Biochemist: Our target is the actin-like protein N-terminal domain-containing protein from Clostridium, perhaps only one domain of it.
Its sequence: MSTNHKGDKRMSVYELMFLLNEDQREELTKKLDTVLAVDIGKSFVKTNTGIKFPSNVYLGEKTCNSSLDSLQVTWKEKPYTVGDRSRPQNIILTDYNSDEYKICILTAIALGFEGEENIQVRLGLGLSPMYFRDHNEKLKEEIMKLNKQTISINIGEEIKNYSIEILEVRVFKQACTLPDKYLKRRD
The binder is a 65-residue minibinder.
Its starting sequence: MKKFRKFSKEEKKKYLKEIVKMLEEGEISIDDIAYTIAFAYISNGDDEDISDDEIADYIINVLLG

Computed backbone of the complex, before any changes:
Amino acid sequence: MSTNHKGDKRMSVYELMFLLNEDQREELTKKLDTVLAVDIGKSFVKTNTGIKFPSNVYLGEKTCNSSLDSLQVTWKEKPYTVGDRSRPQNIILTDYNSDEYKICILTAIALGFEGEENIQVRLGLGLSPMYFRDHNEKLKEEIMKLNKQTISINIGEEIKNYSIEILEVRVFKQACTLPDKYLKRRD
Amino acid sequence: MKKFRKFSKEEKKKYLKEIVKMLEEGEISIDDIAYTIAFAYISNGDDEDISDDEIADYIINVLLG
Repeated sequence: MSTNHKGDKRMSVYELMFLLNEDQREELTKKLDTVLAVDIGKSFVKTNTGIKFPSNVYLGEKTCNSSLDSLQVTWKEKPYTVGDRSRPQNIILTDYNSDEYKICILTAIALGFEGEENIQVRLGLGLSPMYFRDHNEKLKEEIMKLNKQTISINIGEEIKNYSIEILEVRVFKQACTLPDKYLKRRD
Repeated sequence: MKKFRKFSKEEKKKYLKEIVKMLEEGEISIDDIAYTIAFAYISNGDDEDISDDEIADYIINVLLG
């Protein structure tokens, strides 16, 4: 039995699905199966699938002082400790080329497709409105350079190996409230 | 100060139909909808499942902007 906390709630888009024709519903369903939204914030990395871990990545293996829920990750043959609640957050939100930023994304992808070792993902990344206009293309380009990657994550007593292919990156402006006048003019 | 606008049941039906019309006319794509749905689940916060009404509100706020 797979654990799919937010995935089962994808049925919650029922109202929109009812308005689509059969071809549109099929296409949307297929896209939703490969889409992962990742929000890298000051405090937490979050996904649409319910994954959440502190925004930190430290070179080195976990120690007895590392938080229990932190992750032992291996990328490019180097060990990292990811999401250690006992340590400061260290992700610089505008340094899209850093190893730490990339490891956050790759870890989020691996955890977001729990149970899959060969992952093809359509990756959605959010930027605050302040940075969206100026950084949208830079973020997209830097993350697309990852292309295909492998990482290992210790899950329980096992080491899970993930092959990740990033099929596309879409950068979205973080949600904001629309002015009432805009909606009225559409009438 | 950004606020997530909520819509009545009648408004939701109206605006979701408009979004489908935009899709059929090529103004938006299935990709735009899929990624917007995915981001709706992040915007709800950590401890609560997002409801169908909240997803509809989010989609309308994002795509009709």
How does this design sit?

Structural biologist: Its second helix lies at the centre. Tyr35 and Phe39 face the target's strands, Ile42 reaches strand residues nearby, and Ile30, Ile33 and Ile37 meet target helix residues such as Leu28 and Leu32. Helices 1 and 3 add contacts at the edges. The structures and the rankings both come from computation, so every statement about binding here is a forecast, not a measurement.

Biochemist: The first round combines Val20Ala, Tyr41Leu and Ile42Ser. In the start, Val20 touches target Leu19 and Leu20; Tyr41 hydrogen-bonds to target Ser12 and the backbone of Lys9; Ile42 covers target residues from Ala37 to Asn48. What happens?

Structural biologist: The variant is predicted to bind worse, so the start remains the incumbent. Ala20 keeps only Leu19, Leu41 only Asn48, and Ser42 loses Val38, Asp39 and Lys46. Probably the smaller, more polar Ser42 and the loss of Tyr41's hydrogen bonds both hurt, but the round cannot separate them.

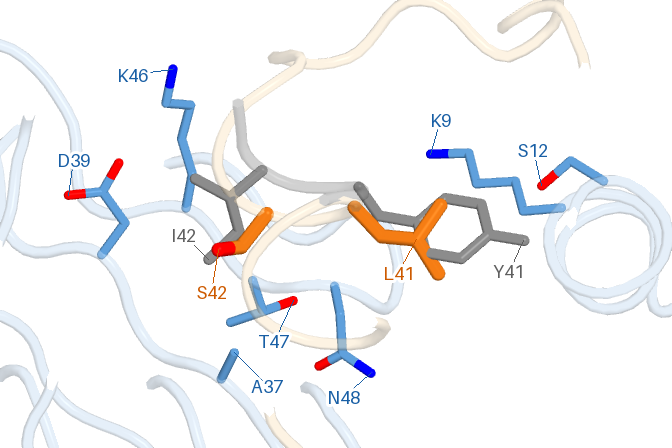
Ile42Ser and Tyr41Leu near target Lys9, Ser12, Ala37, Asp39, Lys46, Thr47 and Asn48, with the old side chains gray, the new ones orange and the target's residues blue. Here and below, any dashes link polar atoms that lie close in one sampled model; the text goes by what most predictions agree on, which may be fewer bonds.

Biochemist: Next, Ile42Val comes with Ile60Met and Gly65Tyr. Only Ile42 has steady contacts beforehand.

Structural biologist: This one is predicted to bind worse, and the incumbent stays. Val42 keeps most of the patch, losing just target Val38, while Met60 and Tyr65 touch nothing steadily. Such a small loss hardly explains the result.

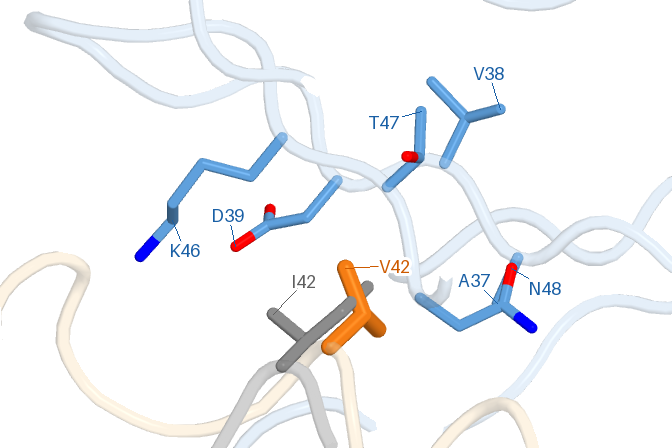
Ile42Val beside target Ala37, Val38, Asp39, Lys46, Thr47 and Asn48.

Biochemist: Then Ala38Val, Phe39Glu and Tyr41Arg. Ala38 rests on target Asn48, Phe39 covers target Ala37, Gly124, Leu125, Gly126 and Phe172, and Tyr41 is as before.

Structural biologist: The trio is predicted to bind worse and is dropped. Val38 gains target Val35 and Ala37, but Glu39 retains only Phe172 and Arg41 only Asn48. A likely reason is that a charged Glu39 is a poor replacement for an aromatic ring on this largely nonpolar patch.

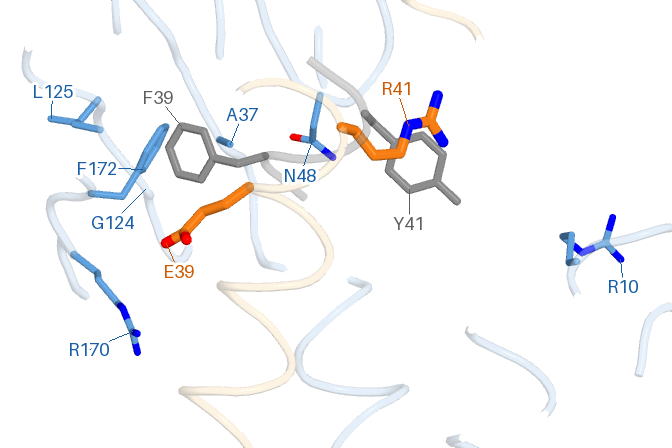
Phe39Glu and Tyr41Arg near target Arg10, Ala37, Asn48, Gly124, Leu125, Arg170 and Phe172.

Biochemist: What about Tyr15Leu, Asp46Arg and Leu64Glu? Tyr15 has no steady contact, Asp46 forms salt bridges with target Lys46 and Lys52, and Leu64 grazes target Arg186.

Structural biologist: Predicted to bind worse, so nothing carries forward. Arg46 merely brushes target Gly50, and the other two new residues make no steady contact. Reversing the charge at 46 beside two lysines plausibly costs attraction.

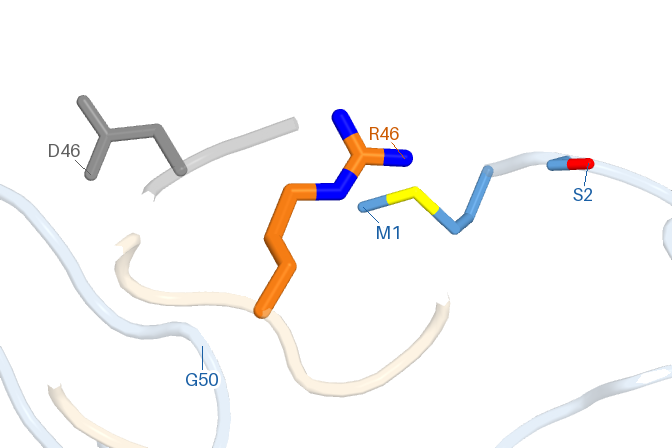
Asp46Arg near target Met1, Ser2 and Gly50, with the old binder laid onto the new pose.

Biochemist: The following round takes Ile30Leu, Ala34Leu and Tyr35Gln. Ile30 meets target Gln24, Glu27 and Leu28; Ala34 meets Leu32; Tyr35 spans Val35, Arg122, Gly124, Arg170 and Phe172 and hydrogen-bonds to Glu168.

Structural biologist: It is predicted to bind much worse, and the incumbent holds. The model cannot place this variant reliably, so no new contacts can be read. Losing Tyr35's aromatic ring may contribute, but that remains a guess.

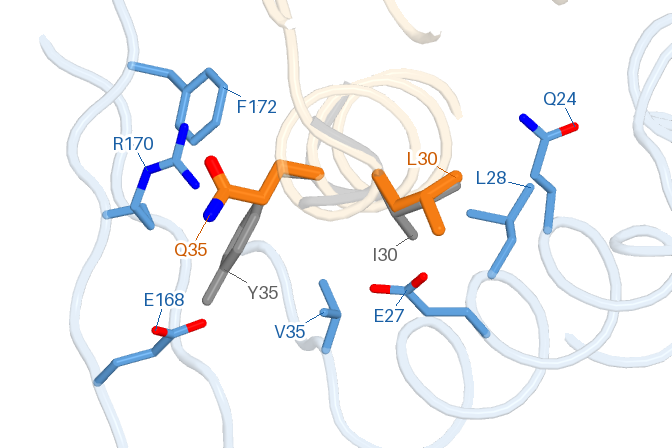
Tyr35Gln and Ile30Leu near target Gln24, Glu27, Leu28, Val35, Glu168, Arg170 and Phe172, with the variant laid onto the earlier design's pose.

Biochemist: Position 35 returns as Tyr35Lys, alongside Arg5Lys and Asn61Met. Arg5 is idle at the start, and Asn61 only skims target Cys176.

Structural biologist: This variant is predicted to bind worse and is set aside. Lys35 forms a salt bridge with target Glu168 but loses Arg122 and Gly124; Lys5 pairs with Asp187; Met61 still just skims Cys176. The new charge pairs evidently don't make up for whatever is lost, perhaps including the aromatic ring.

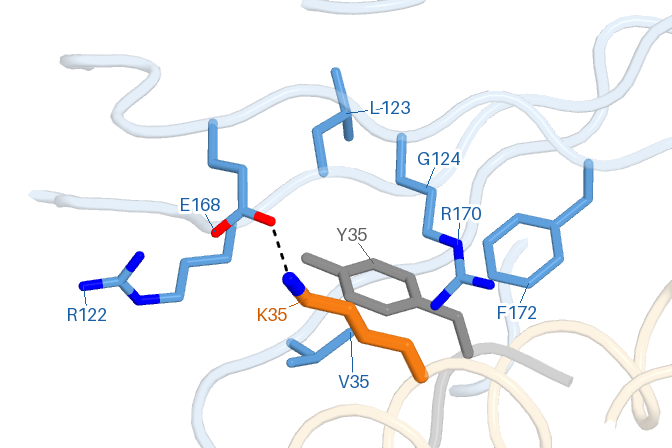
Tyr35Lys near target Val35, Arg122, Leu123, Gly124, Glu168, Arg170 and Phe172.

Biochemist: Now Arg5Lys appears with Lys12Ile and Ser43Ala. Of the old residues, only Lys12 comes near the target, lightly touching Glu15.

Structural biologist: The combination is predicted to bind better and becomes the incumbent, so Lys5, Ile12 and Ala43 carry forward. None of them makes a steady contact in this model. The pose shifts, but the contacts don't explain the gain, and no single substitution can claim it.

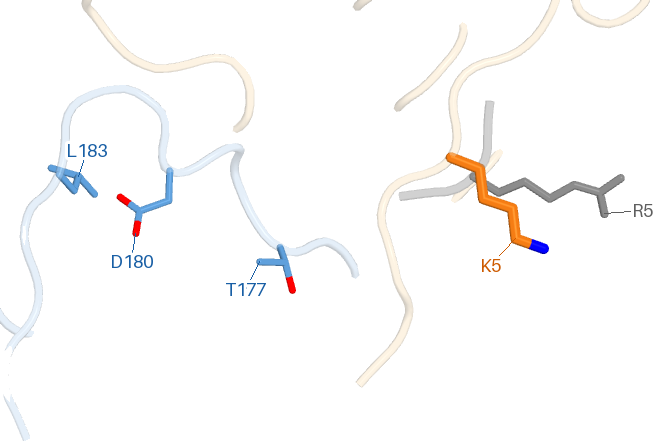
Arg5Lys near target Thr177, Asp180 and Leu183.

Biochemist: On that background come Lys17Arg, Tyr35Lys and Phe39Leu. Lys17 lies on target Leu19, while Tyr35 and Phe39 hold much the same strand contacts as before.

Structural biologist: Predicted to bind far worse; the incumbent is unchanged. Arg17 keeps Leu19, and Lys35 keeps its neighbours and gains a salt bridge with target Glu168. Leu39, however, retains only Ala37 and Phe172. Losing two aromatic rings at once may be the problem, despite the added charge pair.

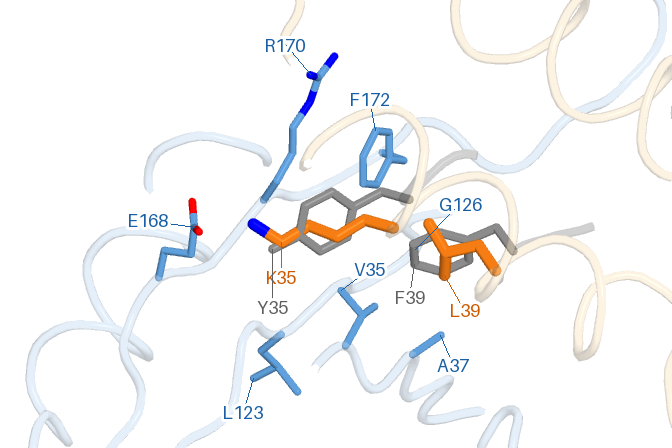
Tyr35Lys and Phe39Leu near target Val35, Ala37, Leu123, Gly126, Glu168, Arg170 and Phe172.

Biochemist: Glu24Leu, Asp47Glu and Ile55Leu look gentler. Glu24 grazes target Gln24, Asp47 is free, and Ile55 touches Val13.

Structural biologist: They are predicted to bind worse together, and none is kept. Leu24 and Glu47 behave like their predecessors, and Leu55 even adds target Ser12. The contacts offer no explanation.

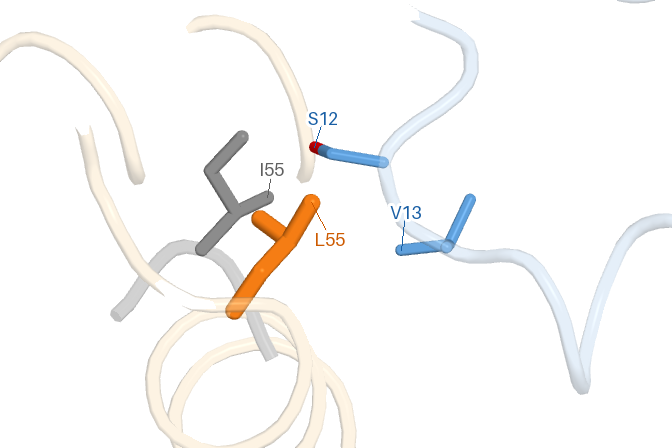
Ile55Leu beside target Ser12 and Val13.

Biochemist: Ile42Val gets another hearing, with Lys13Glu and Ile50Phe. Lys13 brushes target Glu15, Ile42 covers its usual patch, and Ile50 has no steady contact.

Structural biologist: The set is predicted to bind better and becomes the new incumbent, adding Glu13, Val42 and Phe50. Val42 still covers target Ala37, Asp39, Lys46 and Thr47; Phe50 lightly touches Arg10 and Ala175; Glu13 touches nothing. With the shifted pose, the unedited Phe4 now reaches Ala175 and Ile30 reaches Lys31. Those extra contacts may help, though credit cannot be divided.

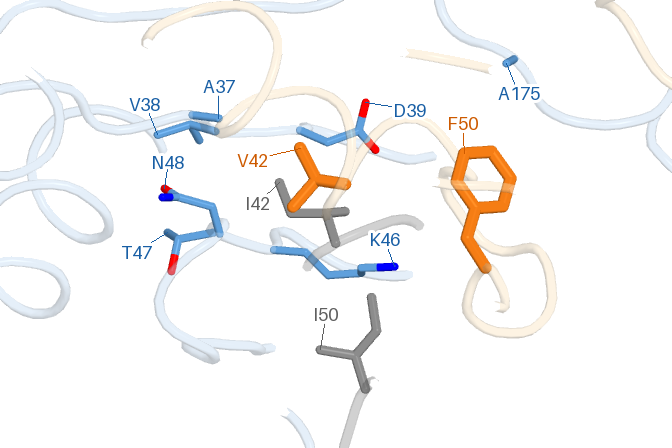
Ile42Val and Ile50Phe near target Ala37, Val38, Asp39, Lys46, Thr47, Asn48 and Ala175.

Biochemist: Ala43Glu, Asp47Val and Tyr58Phe follow. In this incumbent, Ala43 shares a backbone hydrogen bond with target Ala175, Asp47 hydrogen-bonds to Thr177, and Tyr58 hydrogen-bonds to the backbone of Lys173.

Structural biologist: Predicted to bind far worse, so the incumbent stands. Glu43 ends up close to target Asp39, a like charge; Val47 scarcely meets Leu178; Phe58 has no steady contact. Val47 and Phe58 lack the polar groups that made the old side-chain hydrogen bonds, a plausible cost.

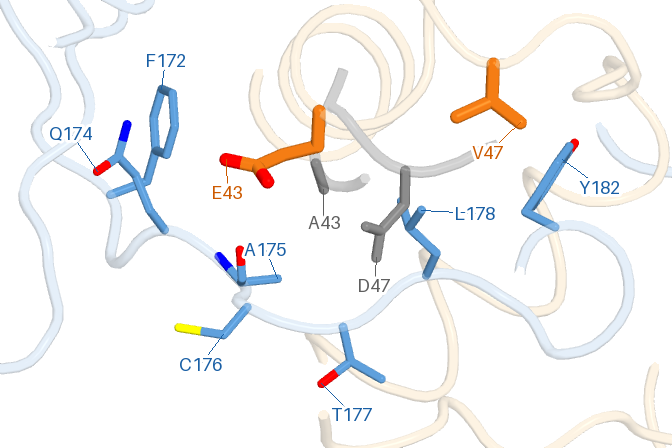
Ala43Glu and Asp47Val near target Phe172, Gln174, Ala175, Cys176, Thr177, Leu178 and Tyr182.

Biochemist: And Ile33Phe, Tyr41Asn and Ala43Tyr? Ile33 covers target Leu28, Tyr41 now lies against Arg10 and Asn48, and Ala43 has its backbone bond.

Structural biologist: That variant is predicted to bind much worse and goes no further. Phe33 adds target Leu16, and Tyr43 touches Asp39, Gln174 and Ala175, but the backbone bond goes and Asn41 loses Arg10. Bulk at 43 may disturb the fit, since new contacts there bring no gain.

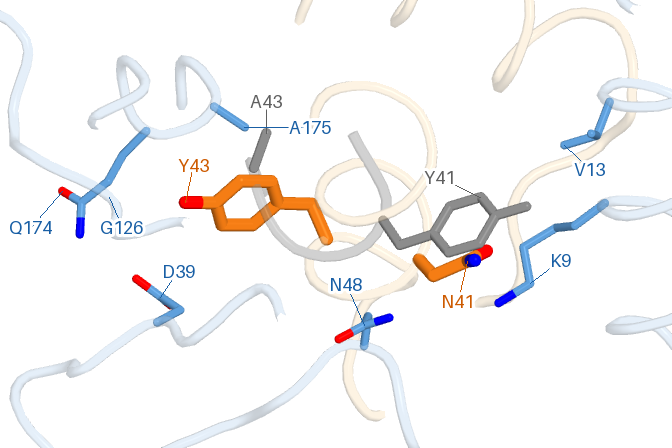
Tyr41Asn and Ala43Tyr near target Lys9, Val13, Asp39, Asn48, Gly126, Gln174 and Ala175.

Biochemist: Next are Glu24Lys, Asp46Glu and Asp49Val. Glu24 grazes target Gln24, Asp46 hydrogen-bonds to Ser43 and the backbone of Lys42, and Asp49 forms a salt bridge with Lys6.

Structural biologist: The prediction is far worse binding, leaving the incumbent in place. Glu46 only brushes target Lys46, while Lys24 and Val49 have no steady contact. Uncharged Val49 cannot pair with Lys6, and the longer Glu46 seems not to recover Asp46's hydrogen bonds.

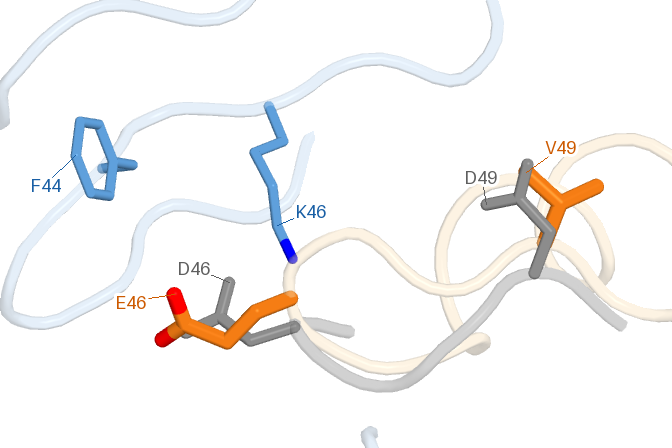
Asp46Glu and Asp49Val near target Phe44 and Lys46, with the old binder laid onto the new pose.

Biochemist: Val20Tyr, Ala34Trp and Asp52Glu come together. Val20 touches target Leu19 and Leu20, Ala34 touches Lys31 and Leu32, and Asp52 hydrogen-bonds to Ser12 and the backbone of Met11.

Structural biologist: They are predicted to bind far worse, and the incumbent remains. The model settles on no trustworthy placement, so new contacts can't be described. Trp34 is much larger than alanine and may not fit, but the round doesn't isolate it.

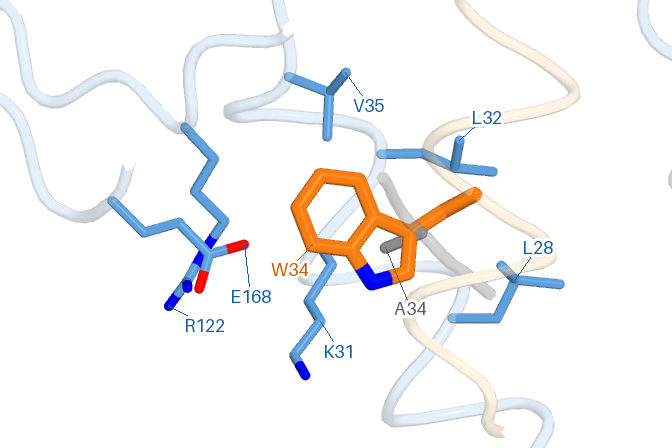
Ala34Trp near target Leu28, Lys31, Leu32, Val35, Arg122 and Glu168.

Biochemist: Consider Asp31Ala, Gly45Ser and Phe50Gly. Asp31 forms a salt bridge with target Lys31, the backbone of Gly45 hydrogen-bonds to Lys46, and Phe50 grazes Arg10 and Ala175.

Structural biologist: Predicted to bind worse; the incumbent persists. Ala31 still touches target Lys31 but cannot pair with its charge, a likely part of the loss. Ser45 only skims Lys46, and Gly50 only skims His5.

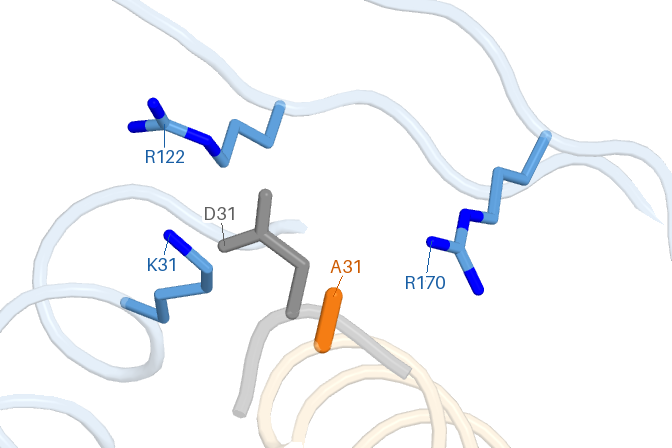
Asp31Ala near target Lys31, Arg122 and Arg170.

Biochemist: Then Lys3Ile, Glu24Leu and Tyr41Asp. Lys3 lies on target Ala175 and Cys176; Glu24 and Tyr41 are as described.

Structural biologist: This trio is predicted to bind worse and is not adopted. Ile3 moves to target Leu183, Leu24 still grazes Gln24, and Asp41 keeps Asn48 but loses Arg10. Asp41 lacks tyrosine's aromatic surface, which may matter here.

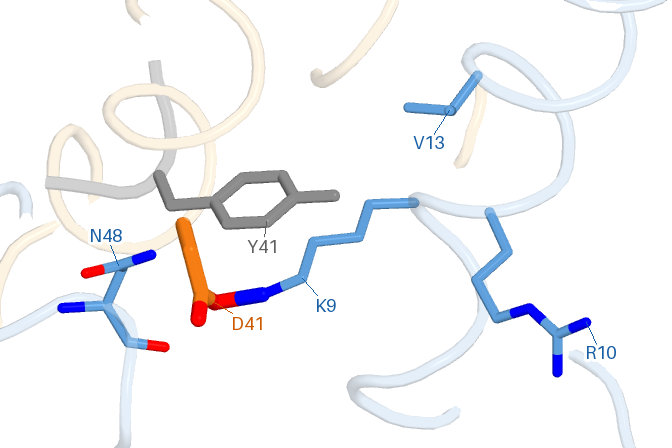
Tyr41Asp near target Lys9, Arg10, Val13 and Asn48.

Biochemist: Phe4Met, Lys17Arg and Phe39Leu make up another round. Phe4 covers target Ala175, Lys17 covers Leu19, and Phe39 now touches Gln174 as well as its strand patch.

Structural biologist: It is predicted to bind worse, so the incumbent is kept. Met4 barely reaches target Thr177, Arg17 keeps Leu19, and Leu39 holds only Phe172. The smaller, non-aromatic Leu39 probably covers too little of the patch.

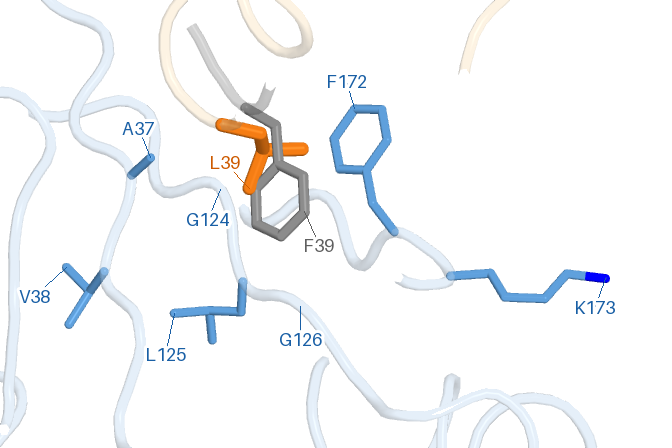
Phe39Leu near target Ala37, Val38, Gly124, Leu125, Gly126, Phe172 and Lys173.

Biochemist: Which design ends up on top?

Structural biologist: The incumbent carrying Arg5Lys, Lys12Ile, Lys13Glu, Ile42Val, Ser43Ala and Ile50Phe is the overall best, and it is predicted to bind better than the start.
Its sequence: MKKFKKFSKEEIEKYLKEIVKMLEEGEISIDDIAYTIAFAYVANGDDEDFSDDEIADYIINVLLG

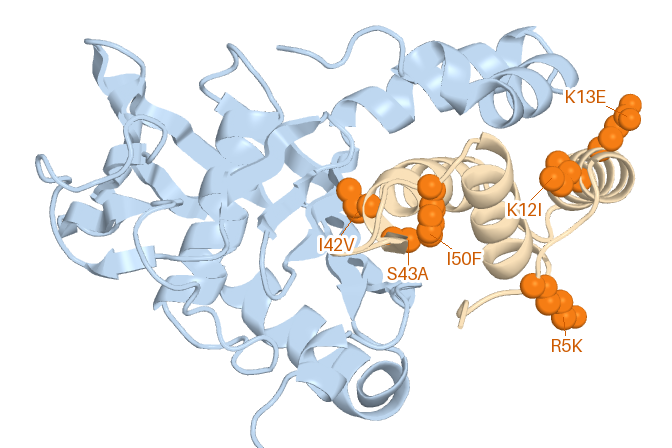
The whole final complex, with the target pale blue, the binder pale orange and the side chains that differ from the start shown as orange spheres.

Biochemist: What does this target want from a binder?

Structural biologist: The predictions favor a central helix with aromatic residues at 35 and 39. Tyr35 covers strand residues and hydrogen-bonds to target Glu168; glutamine and lysine there appear only in losing rounds. Phe39 covers the patch around target Gly124 to Gly126 and Phe172; glutamate and leucine fare no better. Tyr41 also looks worth keeping, as leucine, arginine, asparagine and aspartate all come in losing sets.

Nonpolar side chains suit 30, 33 and 37, against the target's helices. At 42, valine appears in both a losing and a winning set, so it is tolerated, while serine gives up contacts. Small alanine seems best kept at 34 and 43.

Around the rim, the models favor acidic residues: Asp31 facing target Lys31, Asp32 facing Arg170, and Asp49 facing Lys6. Asp46, Asp47 and Asp52 add hydrogen bonds, as does Tyr58. Avoid swapping these for nonpolar residues or reversing their charge, and don't assume glutamate can replace aspartate. Because every round mixes substitutions, these are leanings to test one at a time, not settled rules.